Designing a minibinder against a putative acyl-CoA thioester hydrolase

The target, from Pseudomonadota and possibly one domain of a larger protein: MPAESEIRTIELILPEQANHYGTLFGGHALALMAKSAFVAAVRHADCAVVMARSDRVDFATPIRVGEMLELVARVARTGRSSMTVEVEATARSIGGAGARTALSGRFEMVAVDGQGRPRAVGTEVS

The 64-residue starting binder: GEEMDLEEMKEKLKELGAVEFFGDEESFEEFVRFAASRKNRKKAIAILKGMAANIKKVKKQANQ

Folding the sequences together gives this model.
Amino acid sequence: MPAESEIRTIELILPEQANHYGTLFGGHALALMAKSAFVAAVRHADCAVVMARSDRVDFATPIRVGEMLELVARVARTGRSSMTVEVEATARSIGGAGARTALSGRFEMVAVDGQGRPRAVGTEVS
Amino acid sequence: GEEMDLEEMKEKLKELGAVEFFGDEESFEEFVRFAASRKNRKKAIAILKGMAANIKKVKKQANQ
């Protein structure tokens, strides 16, 4: 698939996204990954998409307020109406020496028409 | 007509938490501009309706 099906975003983790101990809420971490997957799928299919399911979601390390999170989402596979989007998020402490993989997940996205029914993604059949 | 529908949809998305879903208002606005740049107004609306559905689904999952 074309390289333009890959989306990269940078997020700064803010206090309102974290619990009392300064750790990013797991729900917000999932939302960030799901957003990246959604955008990648829409740009790939050039139509409406909906998330059917998420799996292989891994919260490898805690993410803290003040860290920068780089999310990379790419369409790894395209079926007739479905797309598998893989998301990997790398966290970096401001001023820190290195980055670490903090989140990863796989999102099944389905291209839909205006009625919410599945439709073909671009060129039919792979 | 259809310009009003896009602006109405944008406001509804903000009420659903689209700015939070995107992480900031600029990212949300950029995506709306991307959808609106589709010369097919029905396609643009469909893409934005898909966003609303995904926001709702993510909110359900995040409440675990």

The site centers on a helical stretch of the target from G27 to R43, together with the D46–A48 loop and strand residues including E11, V49 and M51. All structures and outcomes here come from a prediction model, and real binding may differ. Each round edits the best design so far, called the template. Residues belong to the binder unless marked as the target's.

Round 1 is F21M/F34H. F21, in helix 2, rests against target K35, and F34, in helix 3, against target V42 and R43. In terms of predicted binding, the pair makes the binder far inferior to the template. No reliable pose emerges. Histidine may be too small and polar for that surface, though either edit could be responsible.

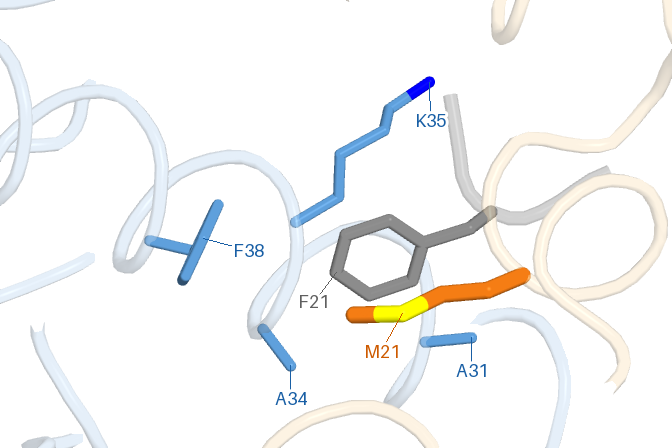
F21M near target A31, K35 and F38, with the old side chain gray, the new one orange and target residues blue. Each close-up shows one of several predicted models, with close polar atoms joined by dashes; the text goes by what most predictions agree on, which may be fewer bonds.

Round 2, F31Y/F34Y, alters both helix 3 phenylalanines: F31 lies on target F38, V39 and V42, and F34 on target V42 and R43. This variant is predicted to be a much weaker binder. Its placement is uncertain, perhaps because hydroxyl groups are costly to bury against a largely nonpolar patch.

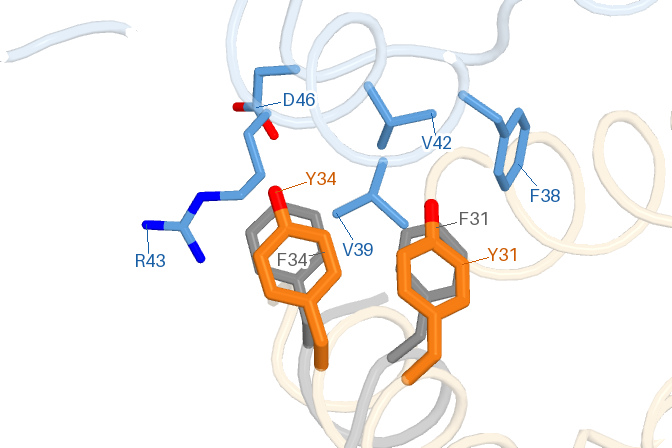
F31Y/F34Y beside target F38, V39, V42 and R43.

Round 3 is F21L/K56E. F21 touches target K35, while K56, in helix 4, has no lasting target contact. The computed binding verdict is strongly favorable, and the variant becomes the template. L21 fits against target A31, L32 and K35 and makes a backbone hydrogen bond to that lysine, while E56 stays off the interface. Elsewhere, R38 settles against target D46 and V58 against target L30, while F34 loses target V42 and N54 loses target V50. The branched leucine probably seats better than the flat ring, although K56E may contribute indirectly.

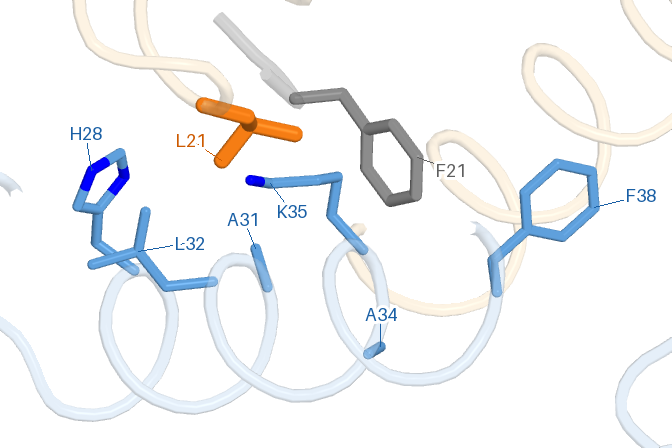
F21L among target A31, L32 and K35.

Round 4 is F22W/F31H. F22 covers target K35 and V39, and F31 shares that valine within its hydrophobic patch. The predicted effect on binding is strongly unfavorable. The model cannot place the binder with confidence. Tryptophan may crowd its spot, or histidine may be too polar for the valines.

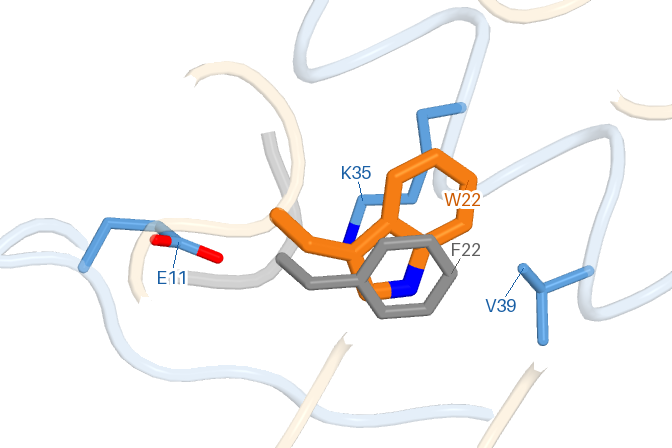
F22W overlaid on the template's pose, near target E11, K35 and V39.

Round 5, A46I/I47M, changes neighbors in helix 4. A46 grazes target A48, and I47 nestles against target V42, C47 and A48. With these edits, the modelled association seems to deteriorate sharply. No dependable pose remains. Possibly position 46 lacks room for isoleucine, or flexible methionine fits less snugly at 47.

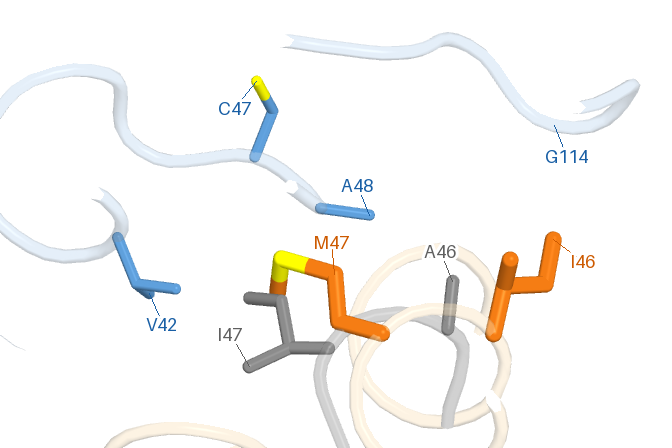
A46I/I47M overlaid on the template's pose, by target V42, C47 and A48.

Round 6 is F34H/I47V. F34 now leans on target R43, and I47 on target V42, C47 and A48. The variant behaves in prediction as a badly compromised binder. Its docking is unresolved. Both edits shrink a side chain, which plausibly leaves this end of the site underfilled.

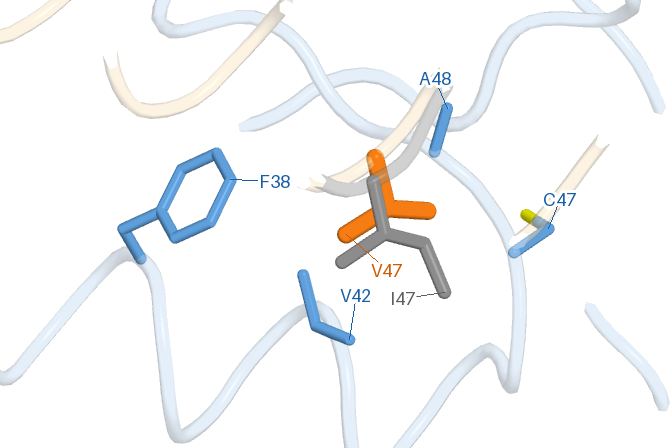
I47V overlaid on the template's pose, near target V42, C47 and A48.

Round 7, F22L/F34Y, replaces the rings touching target K35 and V39, and target R43, respectively. For binding the target, the result is presumably far inferior to the template, by the model's estimate. There is no trustworthy pose to inspect. Leucine may cover too little surface, but the tyrosine could equally be at fault.

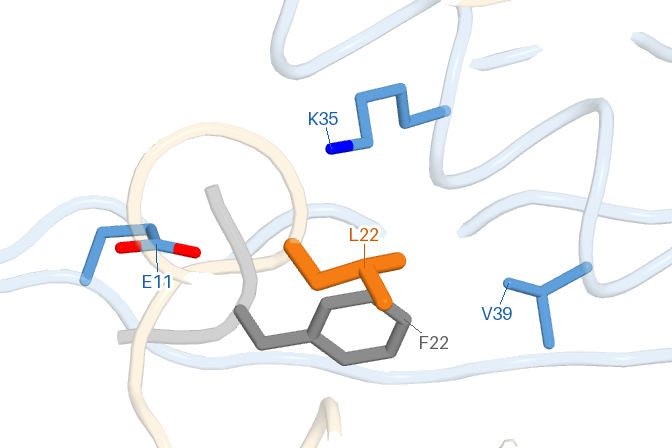
F22L near target E11, K35 and V39.

Round 8 is G50A/K57Q, both in helix 4. G50 only brushes target F38 and V49, while K57 lies along target M51 and hydrogen-bonds to its backbone. This variant is a stronger predicted binder and becomes the template. A50 now sits against target F38, and Q57 keeps the lysine's contacts. The added methyl plausibly fills a gap and steadies the helix, though the two edits are not separated.

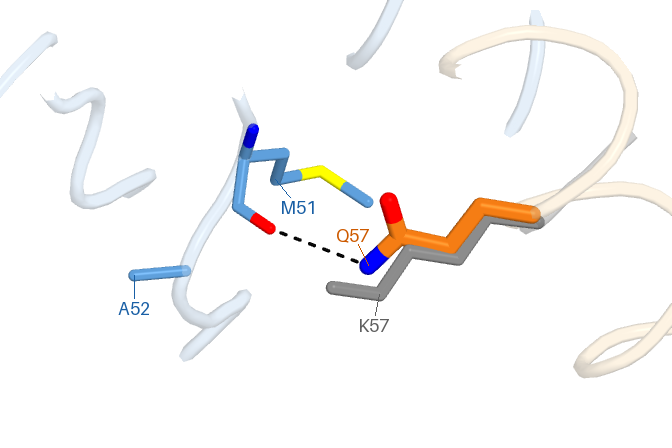
K57Q beside target M51 and A52.

Round 9 is F34L/Q57R. F34 meets target R43, and Q57 holds target M51 by touch and a hydrogen bond to its backbone. Here the predicted verdict is heavily unfavorable. The binder finds no convincing position. Leucine lacks a flat face to lay against target R43, and the new arginine may be too bulky at 57.

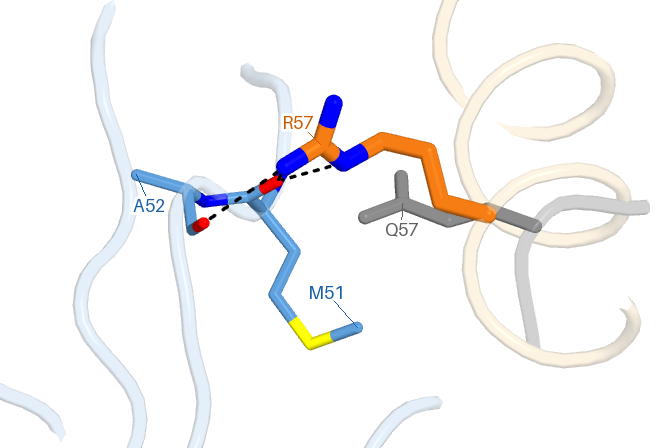
Q57R beside target M51 and A52.

Round 10 is F22L/V58F. F22 rests on target K35 and V39, and V58, late in helix 4, on target L30 and A31. The expected effect on binding is very unfavorable. The complex is poorly defined. A ring at 58 might push the helices apart, on top of any cost of losing the ring at 22.

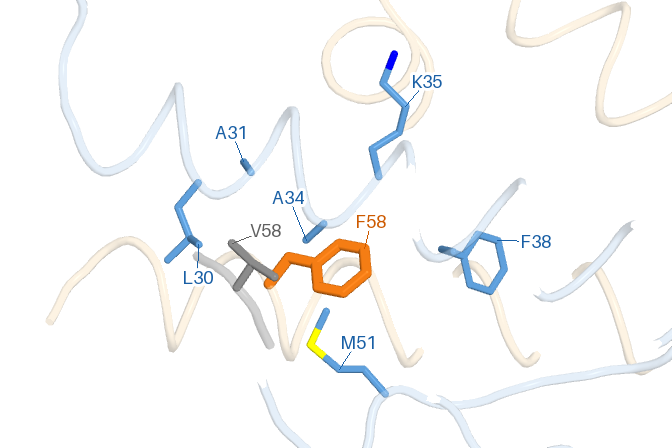
V58F near target L30, A31 and A34.

Round 11 is I47F/Q57V. I47 contacts target V42 and C47, and Q57 hydrogen-bonds to the backbone of target M51. With this pair, the predicted association falls off steeply. No firm pose is found. Phenylalanine may overfill the isoleucine's niche, and valine's side chain cannot form a hydrogen bond.

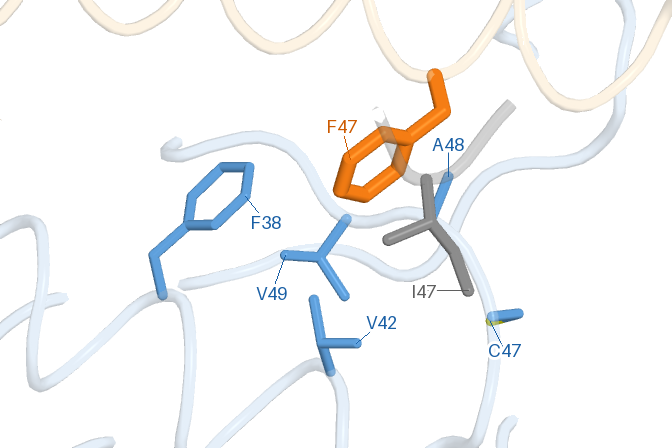
I47F near target V42, C47 and A48.

Round 12 is F34W/N54H. F34 touches target R43, and N54, in helix 4, touches target F38. The variant behaves as an improved binder in the model and takes over as template. W34 spans target V42 and R43. H54 hydrogen-bonds to the backbone of target A34 and fits among target A34, F38 and M51, while F31 loses touch with target F38. Both larger side chains gain contacts, so either or both may explain the improvement.

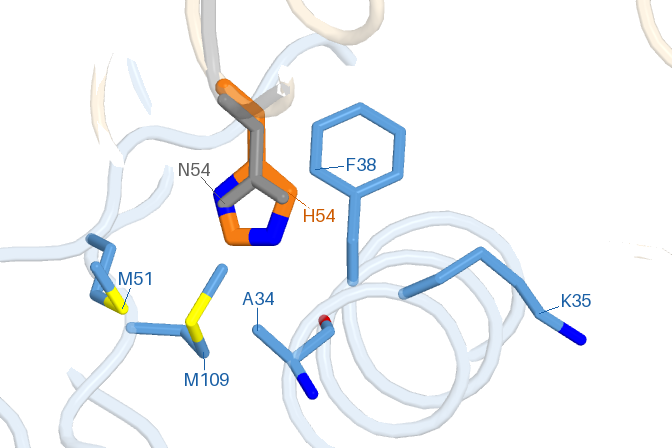
N54H among target A34, F38 and M51.

Round 13 is E20T/I47V. E20, in helix 2, lies against target H28, and I47 against target V42 and C47. In predicted binding, these edits leave the binder far below the template. Its pose is unreliable. Threonine may fall short of the histidine, and valine may again leave a gap at 47.

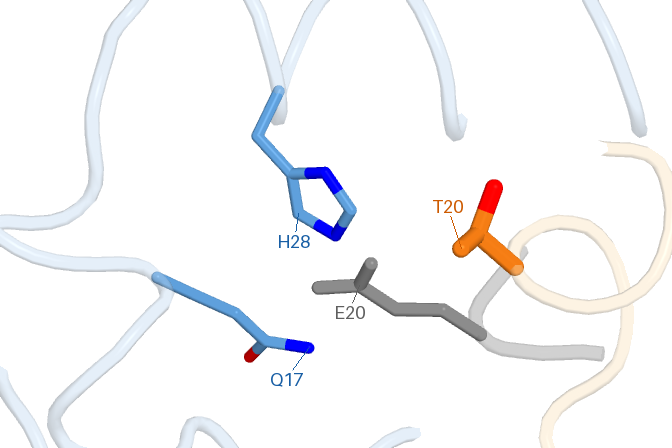
E20T overlaid on the template's pose, near target Q17 and H28.

Round 14 is W34F/H54K. W34 covers target V42 and R43, and H54 sits among target A34, F38 and M51. As a variant of the template, this is expected to bind much more weakly. No clear arrangement emerges. Earlier templates carried F34, so suspicion falls mainly on burying a charged lysine among nonpolar residues.

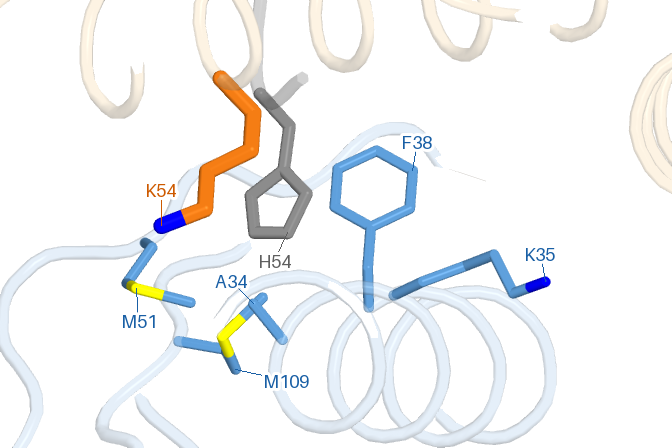
H54K among target A34, F38 and M51.

Round 15 is E2L/M51F. E2, in helix 1, has no persistent target contact, and the binder's M51 touches target F38. The predicted binding verdict is about neutral, and the template stays. L2 remains away from the target, while F51 contacts target K35 as well as F38. Position 51 apparently accepts either hydrophobic side chain, and the added contact brings no evident gain.

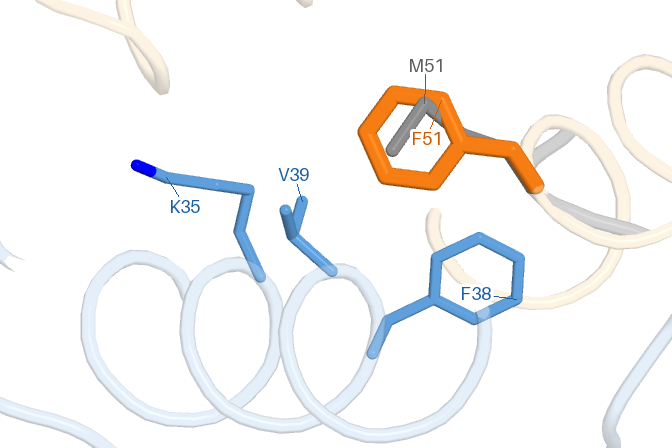
Binder edit M51F beside target K35, F38 and V39.

Round 16 is I47E/Q57K. I47 sits on target V42 and C47, and Q57 on target M51. The computed effect on binding is severely unfavorable. The binder's placement is in doubt. Since earlier templates had K57, the likelier cause is glutamate, which brings negative charge to a nonpolar spot near target D46.

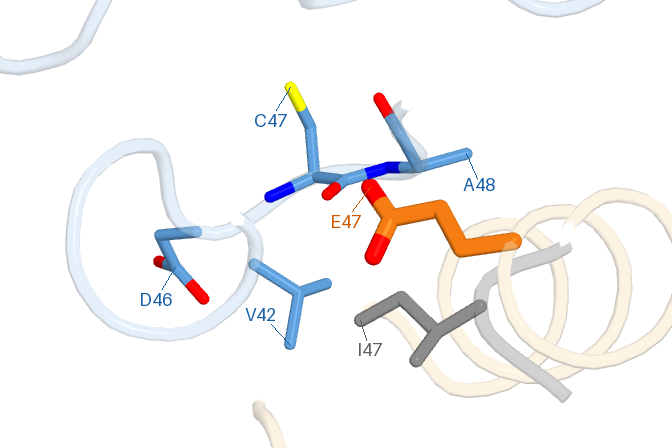
I47E overlaid on the template's pose, near target V42, D46 and C47.

Round 17 is L21Q/R38N. L21 lies against target A31, L32 and K35, and R38, in a loop, forms a salt bridge with target D46. With these edits, the modelled association seems to worsen greatly. Q21 only skims those residues and target E11, and the backbone hydrogen bond to target K35 is gone. N38 offers target D46 just a hydrogen bond, and V58 loses target L30. Weaker hydrophobic contact and the missing charge pair probably both matter.

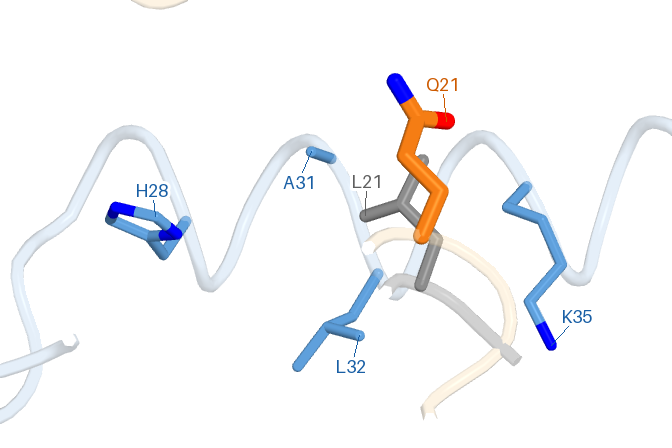
L21Q near target A31, L32 and K35.

Round 18 is F22L/A50T. F22 rests on target K35 and V39, and A50 on target F38 and A48. The variant is predicted to be a seriously compromised binder. L22 makes only glancing contact with target T9, K35 and V39. T50 keeps alanine's contacts and adds target V49, hydrogen-bonding to its backbone. E30 gains a salt bridge with target R43 and K43 reaches target C47. However, L21 leaves target A31, and the hydrogen bonds from G23 to target E11 and from Q57 to target M51 disappear. A smaller residue at 22 or a larger one at 50 may shift the whole binder.

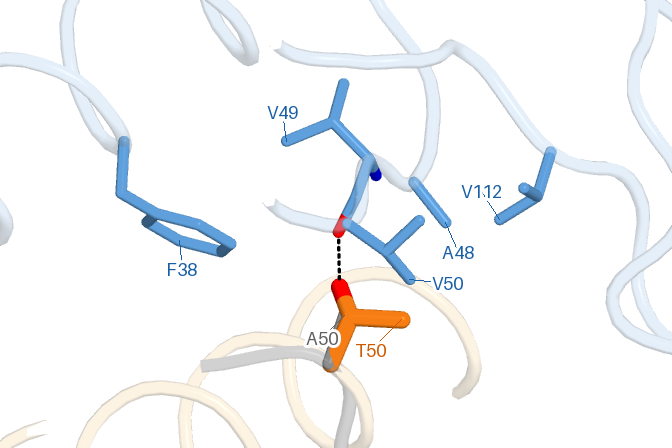
A50T near target F38, A48 and V49.

The best design comes from round 12 and carries F21L/F34W/G50A/N54H/K56E/K57Q. It has a confidently modelled interface and is predicted to bind far better than the start.

Its sequence: GEEMDLEEMKEKLKELGAVELFGDEESFEEFVRWAASRKNRKKAIAILKAMAAHIEQVKKQANQ

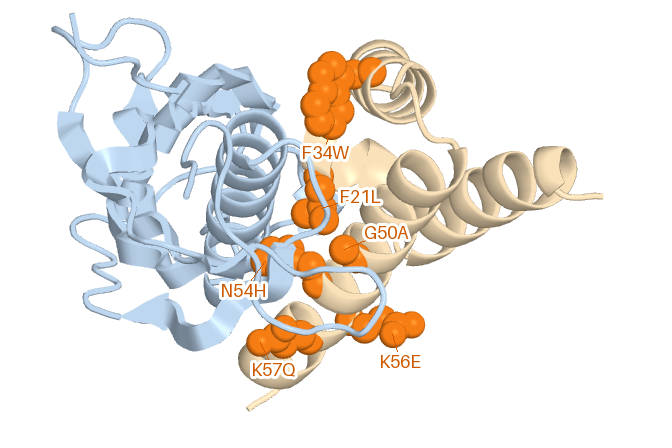
The final complex, with the target pale blue, the binder pale orange and side chains that differ from the start as orange spheres.

The predictions favor closely fitted hydrophobic side chains along the target helix: leucine at 21 for target A31, L32 and K35, phenylalanines at 22 and 31 around target V39, tryptophan at 34 for target V42 and R43, and isoleucine at 47 for target V42 and C47. Target F38 is best met by a small alanine at 50, methionine or phenylalanine at 51, and histidine at 54, with valine at 58 covering target L30 and A31. Polar anchors complete the interface: R38 and K43 pair with target D46, while H54 and Q57 hydrogen-bond to the target backbone.

The predictions argue against charge at 47 or 54, polar replacements at 21 or 31, histidine, tyrosine or leucine at 34, resizing 22 or 47, and giving up the R38 salt bridge. Because every edit comes in a pair, each single-position preference remains an inference.